Side-chain swaps in a nanobody designed against a bacterial YCII-related domain-containing protein

Target sequence: MAKQQFFLKLNPPRPTFMIDMTTEEKAVMQNHVAYWTSLLDDGTAIVFGPVSDPNGGYGVGVVSVDNEEHLKKIIENDPANGLNKYEFYTMRAIFK

Starting nanobody, numbered sequentially like the target: QVQLAESGGGLVQAGGSLRLSCAASGRIPPGFMMGWFRQAPGKERDFVAGIIGHGGRKYYADSVKGRFTITRDNYKNTLYLQMDSLKPEDTAVYYCKGVRLLRGEAFGPDVWGQGTLVTVSS

Predicted starting complex, target first:
Amino acid sequence: MAKQQFFLKLNPPRPTFMIDMTTEEKAVMQNHVAYWTSLLDDGTAIVFGPVSDPNGGYGVGVVSVDNEEHLKKIIENDPANGLNKYEFYTMRAIFK
Amino acid sequence: QVQLAESGGGLVQAGGSLRLSCAASGRIPPGFMMGWFRQAPGKERDFVAGIIGHGGRKYYADSVKGRFTITRDNYKNTLYLQMDSLKPEDTAVYYCKGVRLLRGEAFGPDVWGQGTLVTVSS
């Protein structure tokens, strides 16, 4: 089956999150980065990282997966899910 | 190796003004975020003001909005806090905080200055 790509946006709980994270919140986000790094290493993720938006920062990621059920599992397993809120969209990605 | 050094604290009467400075030195990475926090006696360190994102959007705690102004000089790598209409409840040690991204990490360890004392007398 052909792989399907999704764009994911991870919304912070507040606009100041990046500068005023608590110790607990920072630990969650460090685990989140480790999780997405593993997705990058195994080829599931094409790219991920923080975006500096003038209205506040957020995280993004692009994945290539078998189906939407795989995508939902990726979201469920992310330590940041709950502390931050995901939205996702189908994407026709062009990549190497 | 980013070091932060605050200055400009002192004793001031209510209604007065002070300007705090925070000089950042060392190897300062792109996207280094900076902000001011304060700690009153017996209280936790609270957010006061910050400059966040590449657009340099400014955020203020409600208790200081309209009275304090944060600015940053990127040539000097210096963060400023102009404090006007000071009140006794503004009495605190003011800390400069920086947040850096490390290679392969979203956030590195917090960087703090040593603090500068502001005392507002009635």
């Amino acid at each position: 089956m052909a792989k399907q790509q999704f764009f994911l946006k991870l919304n912070p709980p507040r606009p100041t999150f990046m500068i005023d994270m608590t110790t607990e919140e920072k630990a969650v986000m460090q685990n989140h980065v480790a999780y997405w790094t593993s997705l990058l290493d195994d080829g599931t993720a094409i790219v991920f990282g923080p975006v500096s938006d003038p209205n506040g920062g957020y995280g993004v990621g692009v994945v290539s997966v078998d189906n939407e059920e795989h995508l939902k599992k990726i979201i469920e397993n992310d330590p940041a899910n709950g502390l931050n809120k995901y939205e996702f969209y189908t994407m026709r990605a062009i990549f190497k | 190796q980013v070091q932060l050094a605050e200055s400009g604290g002192g004793l001031v009467q209510a209604g007065g003004s002070l300007r705090l400075s925070c000089a950042a030195s060392g190897r300062i990475p792109p996207g280094f975020m900076m902000g001011w926090f304060r700690q009153a006696p017996g209280k936790e360190r609270d957010f006061v003001a910050g400059i966040i994102g590449h657009g340099g959007r400014k955020y203020y705690a409600d208790s200081v909005k309209g009275r304090f102004t944060i600015t940053r000089d990127n040539y000097k790598n210096t963060l400023y806090l102009q404090m006007d209409s000071l009140k006794p409840e503004d009495t605190a040690v003011y800390y400069c905080k920086g947040v850096r991204l490390l290679r392969g990490e979203a956030f590195g360890p917090d960087v703090w200055g040593q603090g500068t004392l502001v005392t507002v007398s009635s």

All structures and binding effects here are model predictions, and experiments might show otherwise.

1. The candidate Y59A/D110Y fell into a far lower class of predicted affinity. In the parent sequence, Tyr59 of CDR2 lay against target Pro15 and Thr16, and Asp110 of CDR3 formed a salt bridge with target Lys26. The swaps removed a ring and a charge together, and the complex could no longer be modelled reliably.

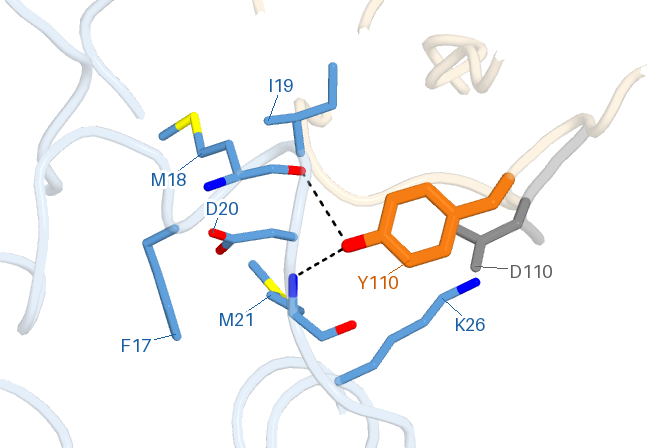
D110Y near target Ile19, Asp20 and Lys26, with the old side chain gray, the new one orange and target residues blue, as in all close-ups. Dashes in these pictures mark polar contacts in a single prediction; the text goes by what most predictions agree on, which may be fewer bonds.

2. With F32N/R57K/R100W/G108P, predicted affinity improved, and this candidate became the parent sequence. In CDR2, Lys57 rested against target Asn55, to which arginine had hydrogen-bonded. Pro108, lacking a backbone NH, gave up glycine's hydrogen bond to target Lys26, while positions 32 and 100 made no lasting contact. Binder Met33 and Lys97 gained packing on target Ile19, which may have offset the losses.

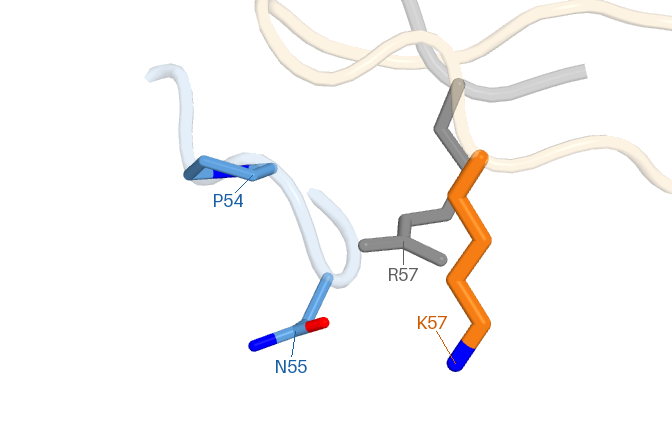
R57K beside target Pro54 and Asn55.

3. G53H/Y59F/K97R/D110N underperformed the parent sequence in the predictions. Phe59 kept the packing on target Pro15 and Thr16, Arg97 kept the hydrogen bond to the backbone of target Ile19, and His53 found no partner. Neutral Asn110 lost the salt bridge to target Lys26, and binder Met33 moved from target Met18 to Thr16. No single cause could be separated.

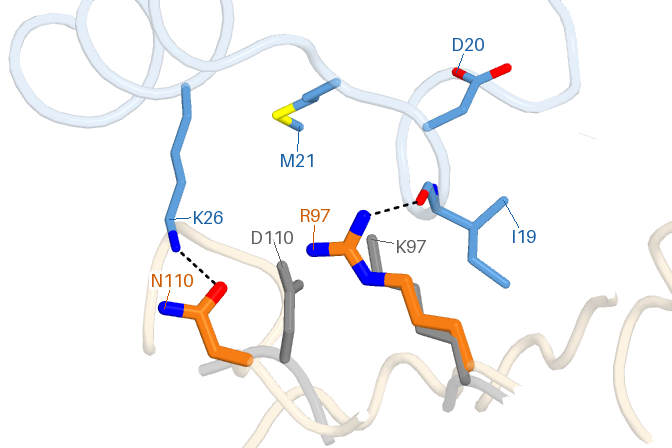
K97R/D110N near target Ile19, Asp20 and Lys26.

4. For G31K/Y59H/L101Y/D110K, predicted affinity was severely compromised, and no dependable binding mode emerged. Binder Gly31 had only grazed target Ser52, whereas Leu101 in CDR3 had covered target Met18 and Pro50. Histidine offered target Pro15 a smaller, more polar ring, and Lys110 may have repelled target Lys26.

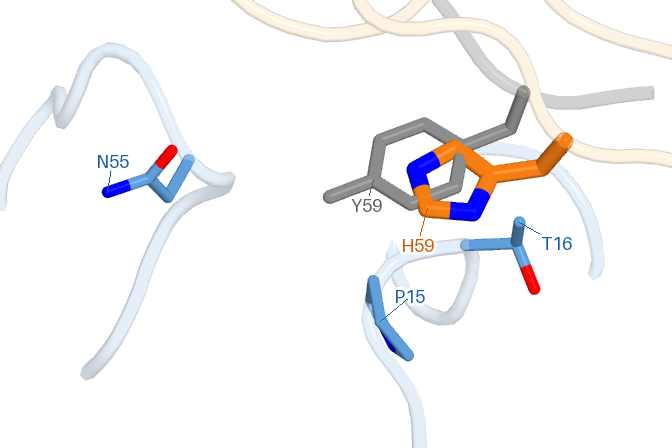
Y59H beside target Pro15, Thr16 and Asn55.

5. Y59D/K97L/L101I/A106G left computed affinity greatly diminished, with the nanobody's placement uncertain. Aspartate put a charge where a ring had met target Pro15, and leucine could not supply the side-chain hydrogen bond to target Ile19. Ile101 reshaped the group facing target Met18 and Pro50, and Gly106 removed a methyl from target Val33. Any of these could have contributed.

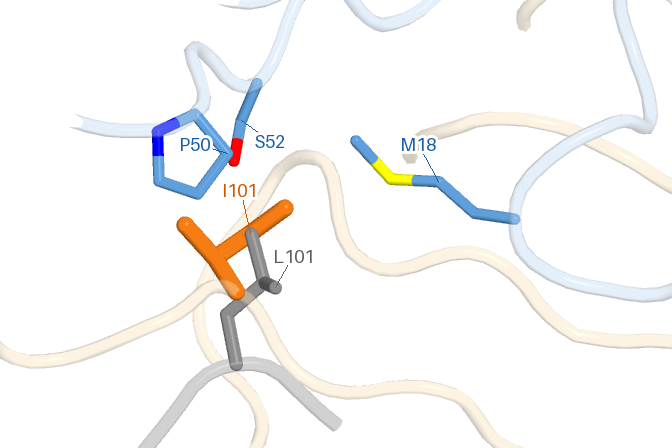
L101I among target Met18, Pro50 and Ser52.

6. G31F/F107L was predicted to outperform the parent sequence and replaced it. In CDR3, Phe107 had touched target Met21, Met29 and Gln30; the smaller leucine sat against Lys26, Met29 and Gln30, perhaps fitting that helix more comfortably. Phe31 in CDR1 made no persistent contact. Binder His54 also gained a backbone hydrogen bond with target Asp53, and Lys57 a hydrogen bond to target Asn55.

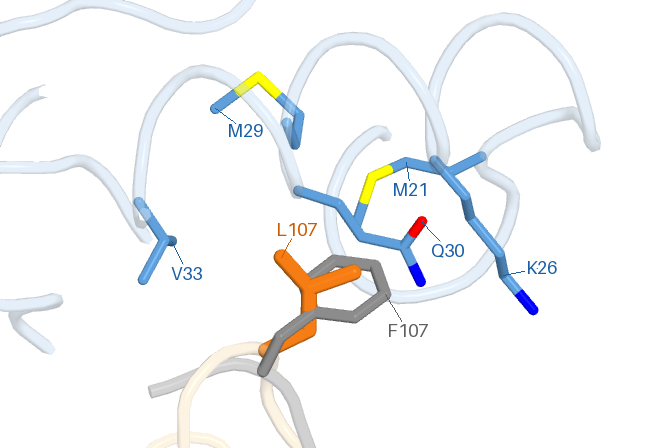
F107L among target Met21, Lys26, Met29 and Gln30.

7. The predicted affinity class of P30I/H54R was lower. Binder position 30 stayed clear of the target. In CDR2, His54 had packed on target Asp53 and Pro54 and shared a backbone hydrogen bond with Asp53, but arginine only brushed this loop. Binder Leu101 also left target Met18, so looser packing in this setting was a plausible cause.

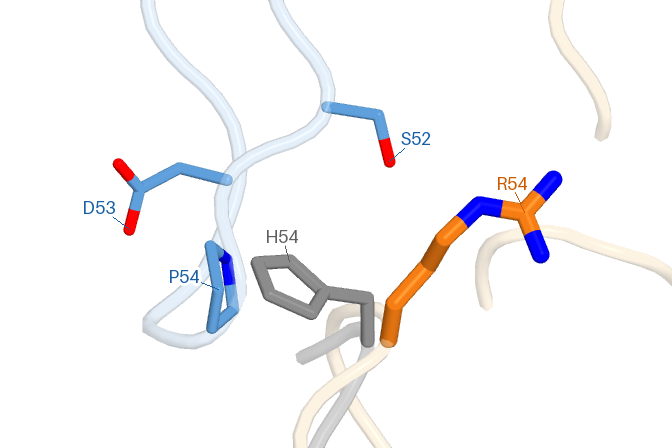
H54R beside target Ser52, Asp53 and Pro54.

8. P29S/G55S/L101Y reduced modelled affinity. Ser29 lay away from the interface, while Ser55 added packing and a hydrogen bond to the backbone of target Pro54. Tyr101 kept leucine's contacts with target Met18 and Pro50 but not Ser52, and binder His54 lost its backbone hydrogen bond. The new polar contact evidently did not compensate.

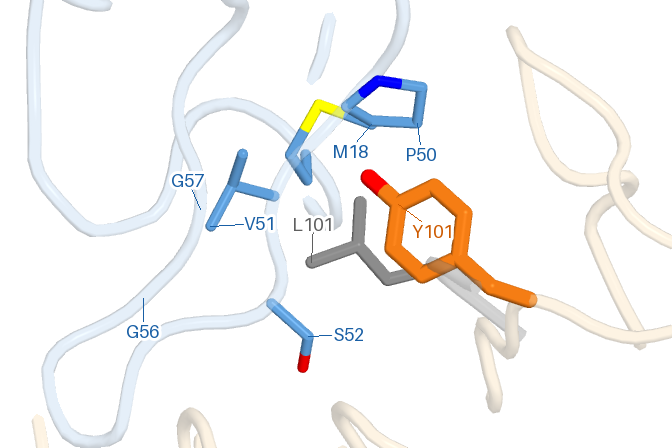
L101Y near target Met18, Pro50 and Ser52.

9. H54G/G55D/Y59I/D110G ranked below the parent sequence in predicted binding. Gly54 surrendered histidine's hold on target Asp53 and Pro54, and Asp55 scarcely reached Pro54. Ile59 retained target Thr16 but lost Pro15, suggesting that a flat ring spans this pair better. Gly110 had no charge to offer target Lys26.

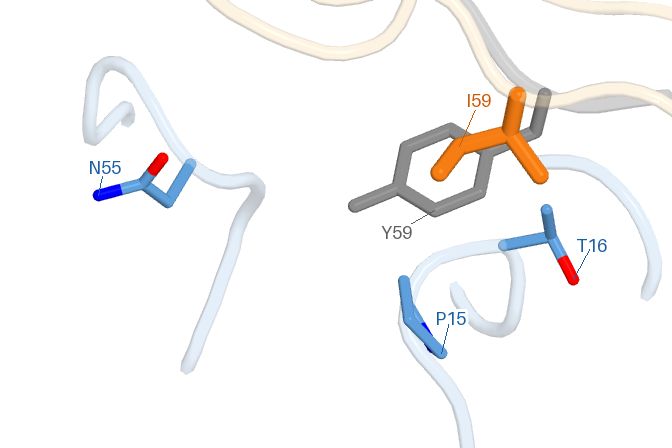
Y59I beside target Pro15, Thr16 and Asn55.

10. G55R/L107Y was placed in a much poorer class of predicted affinity. Arg55 gained packing on target Pro54. Tyr107 kept target Met29 but traded Lys26 and Gln30 for Met21 and Val33. Its bulk and hydroxyl may have suited the helix poorly, although the arginine could equally have been responsible.

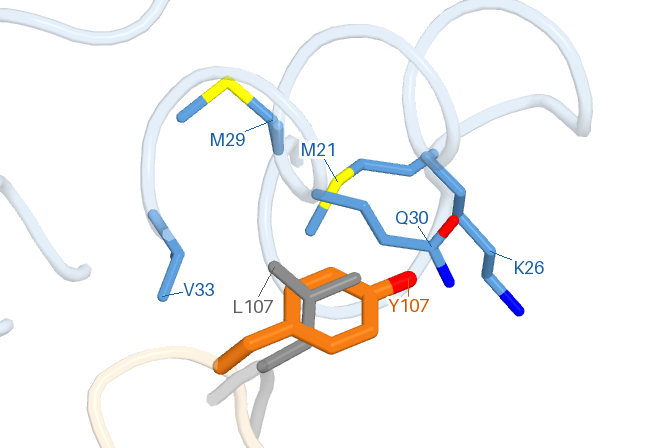
L107Y among target Met21, Lys26, Met29, Gln30 and Val33.

11. Under I52W/L101W/A106T/L107N, expected affinity dropped sharply. In CDR2, Ile52 had touched target Thr16 and Ile19, whereas the larger tryptophan met Met18, Gly56 and Gly57. Trp101 still covered target Met18 and Pro50. Neither Thr106 nor Asn107 engaged the target helix, consistent with that surface preferring nonpolar partners.

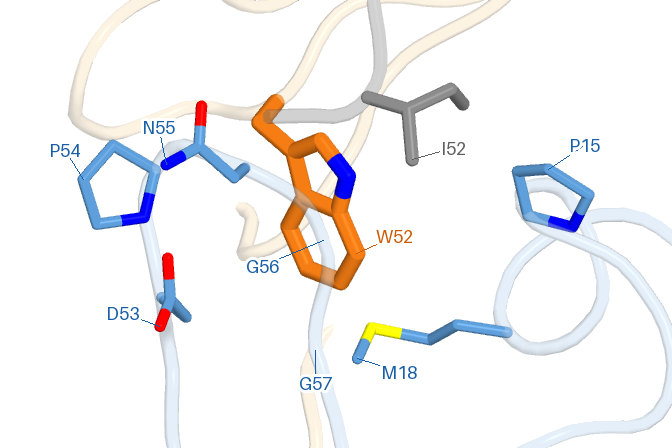
I52W near target Met18, Gly56 and Gly57.

12. G35T/G53N/L107P stood far behind the parent sequence in the predictions and gave no trustworthy complex. The binder glycines had lightly touched target Ile19 and the loop around Pro54, respectively. Proline removed the leucine side chain that reached target Lys26, Met29 and Gln30, and may also have distorted CDR3.

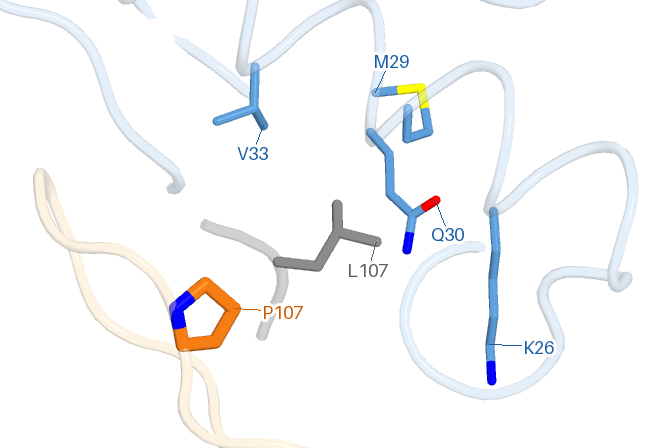
L107P, laid onto the earlier design's pose, near target Lys26, Met29 and Gln30.

13. For G53R/H54N/V99M/L102H, predicted affinity was heavily compromised, and the binding orientation was unresolved. The first two swaps altered the CDR2 turn facing target Asp53 and Pro54. In CDR3, Val99 had packed on target Ile19 and Leu102 on target Ser52. Crowding was possible, but no contacts were available to test it.

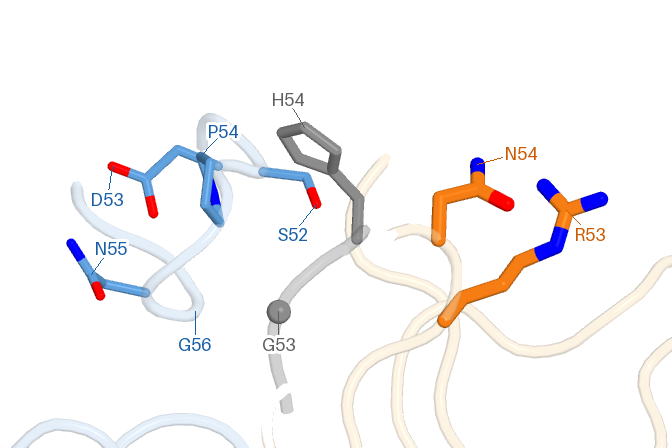
G53R/H54N, laid onto the earlier design's pose, beside target Asp53, Pro54 and Asn55.

14. P29S/L101Y lowered computed affinity. Ser29 again made no contact, and Tyr101 again held target Met18 and Pro50 without Ser52. Binder Leu102 lost target Ser52 too, although Ala106 gained target Val33 and Phe48. Since this was candidate 8 without G55S, that swap was not needed for a decline.

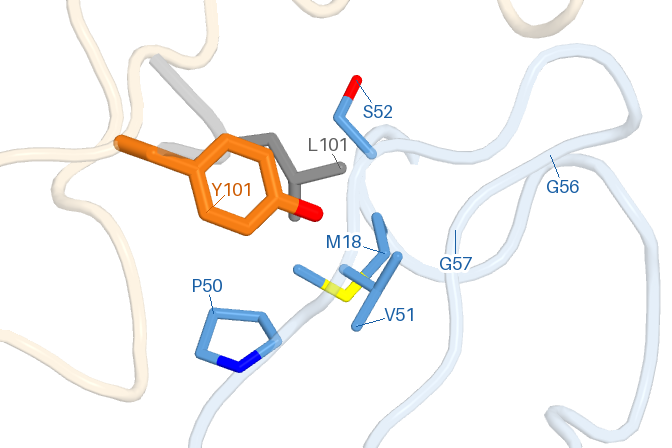
L101Y with target Met18, Pro50 and Ser52.

15. G53I/L101Y/D110A outperformed the parent sequence in predicted binding and was carried forward. Tyr101 covered target Met18 and Pro50 as in earlier candidates, while neither Ile53 nor Ala110 held a contact. Binder Asn32 now packed on target Met18 and hydrogen-bonded to target Ser52, possibly repaying the losses. The salt bridge to target Lys26 was thus dispensable, and the effect of Tyr101 appeared to depend on accompanying swaps.

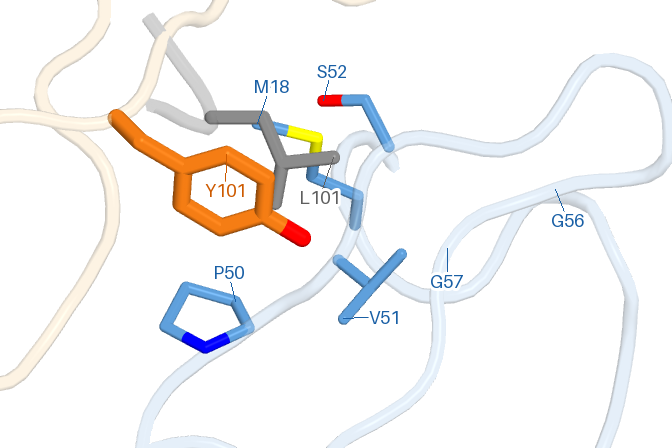
L101Y facing target Met18, Pro50 and Ser52.

16. P29S/P30I/H54R/P109S moved into a higher class of predicted affinity and became the parent sequence. Arg54 packed on target Pro54 as histidine had, and the other swapped positions remained off the interface. Binder Leu107 shifted from target Lys26 toward Met29 and Val33. Replacing three prolines may have let the loops settle differently; P30I/H54R had fared worse in an earlier background.

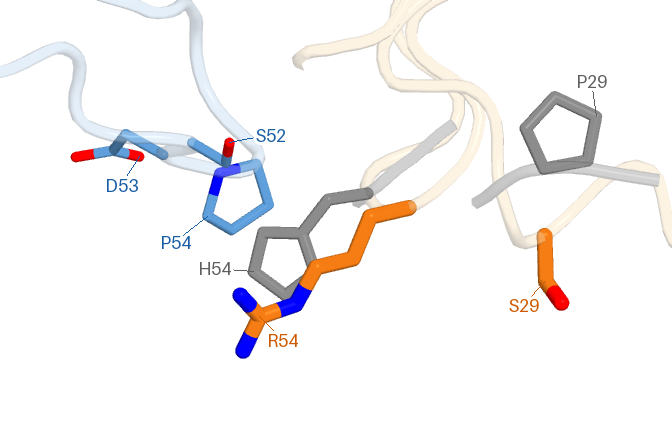
H54R/P29S, shown with target Ser52, Asp53 and Pro54.

17. With L102A/E105S, predicted affinity rose, and both swaps were kept. Neither CDR3 position had a stable target contact before or after. The swaps trimmed a hydrophobic side chain and removed a charge, but the contacts did not explain the gain.

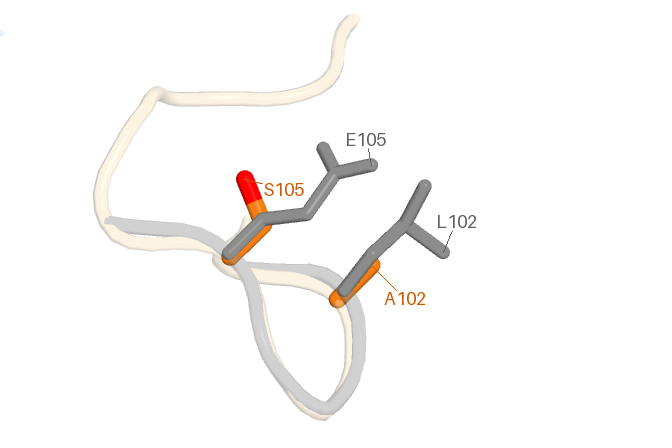
L102A/E105S, with no target residue close enough to be drawn.

Candidate 17 was the best overall, with a confidently modelled interface and predicted binding far better than that of the starting nanobody.

Final sequence: QVQLAESGGGLVQAGGSLRLSCAASGRISIFNMMGWFRQAPGKERDFVAGIIIRGGKKYYADSVKGRFTITRDNYKNTLYLQMDSLKPEDTAVYYCKGVWYARGSALPSAVWGQGTLVTVSS

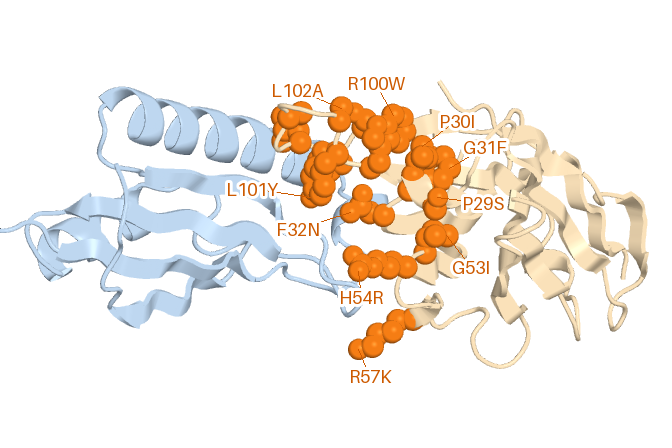
The final complex, with the target pale blue, the binder pale orange and side chains that differ from the start as orange spheres.

The predictions favored nonpolar cover for target Met18 and Ile19, supplied by binder Met33, Phe37, Val99, Tyr101 and Pro108, with Tyr101 also reaching target Pro50. Two hydrogen bonds accompanied it, from binder Lys97 to the backbone of target Ile19 and from Asn32 to target Ser52. Aromatic rings at binder positions 47 and 59 covered target Pro15, Thr16 and Asp20. Compact aliphatic side chains, Ala106 and Leu107, suited the target helix at Met29, Gln30 and Val33, while binder Ile52, Arg54 and Lys57 packed on target Pro54 and Asn55.

The predictions disfavored candidates that replaced binder Tyr59 or Gly55, or put tyrosine, asparagine or proline at 107. Position 110 tolerated alanine, so an acid opposite target Lys26 was optional, but its tyrosine and lysine variants fared very poorly. Because every swap came with others, these preferences remain inferences about combinations.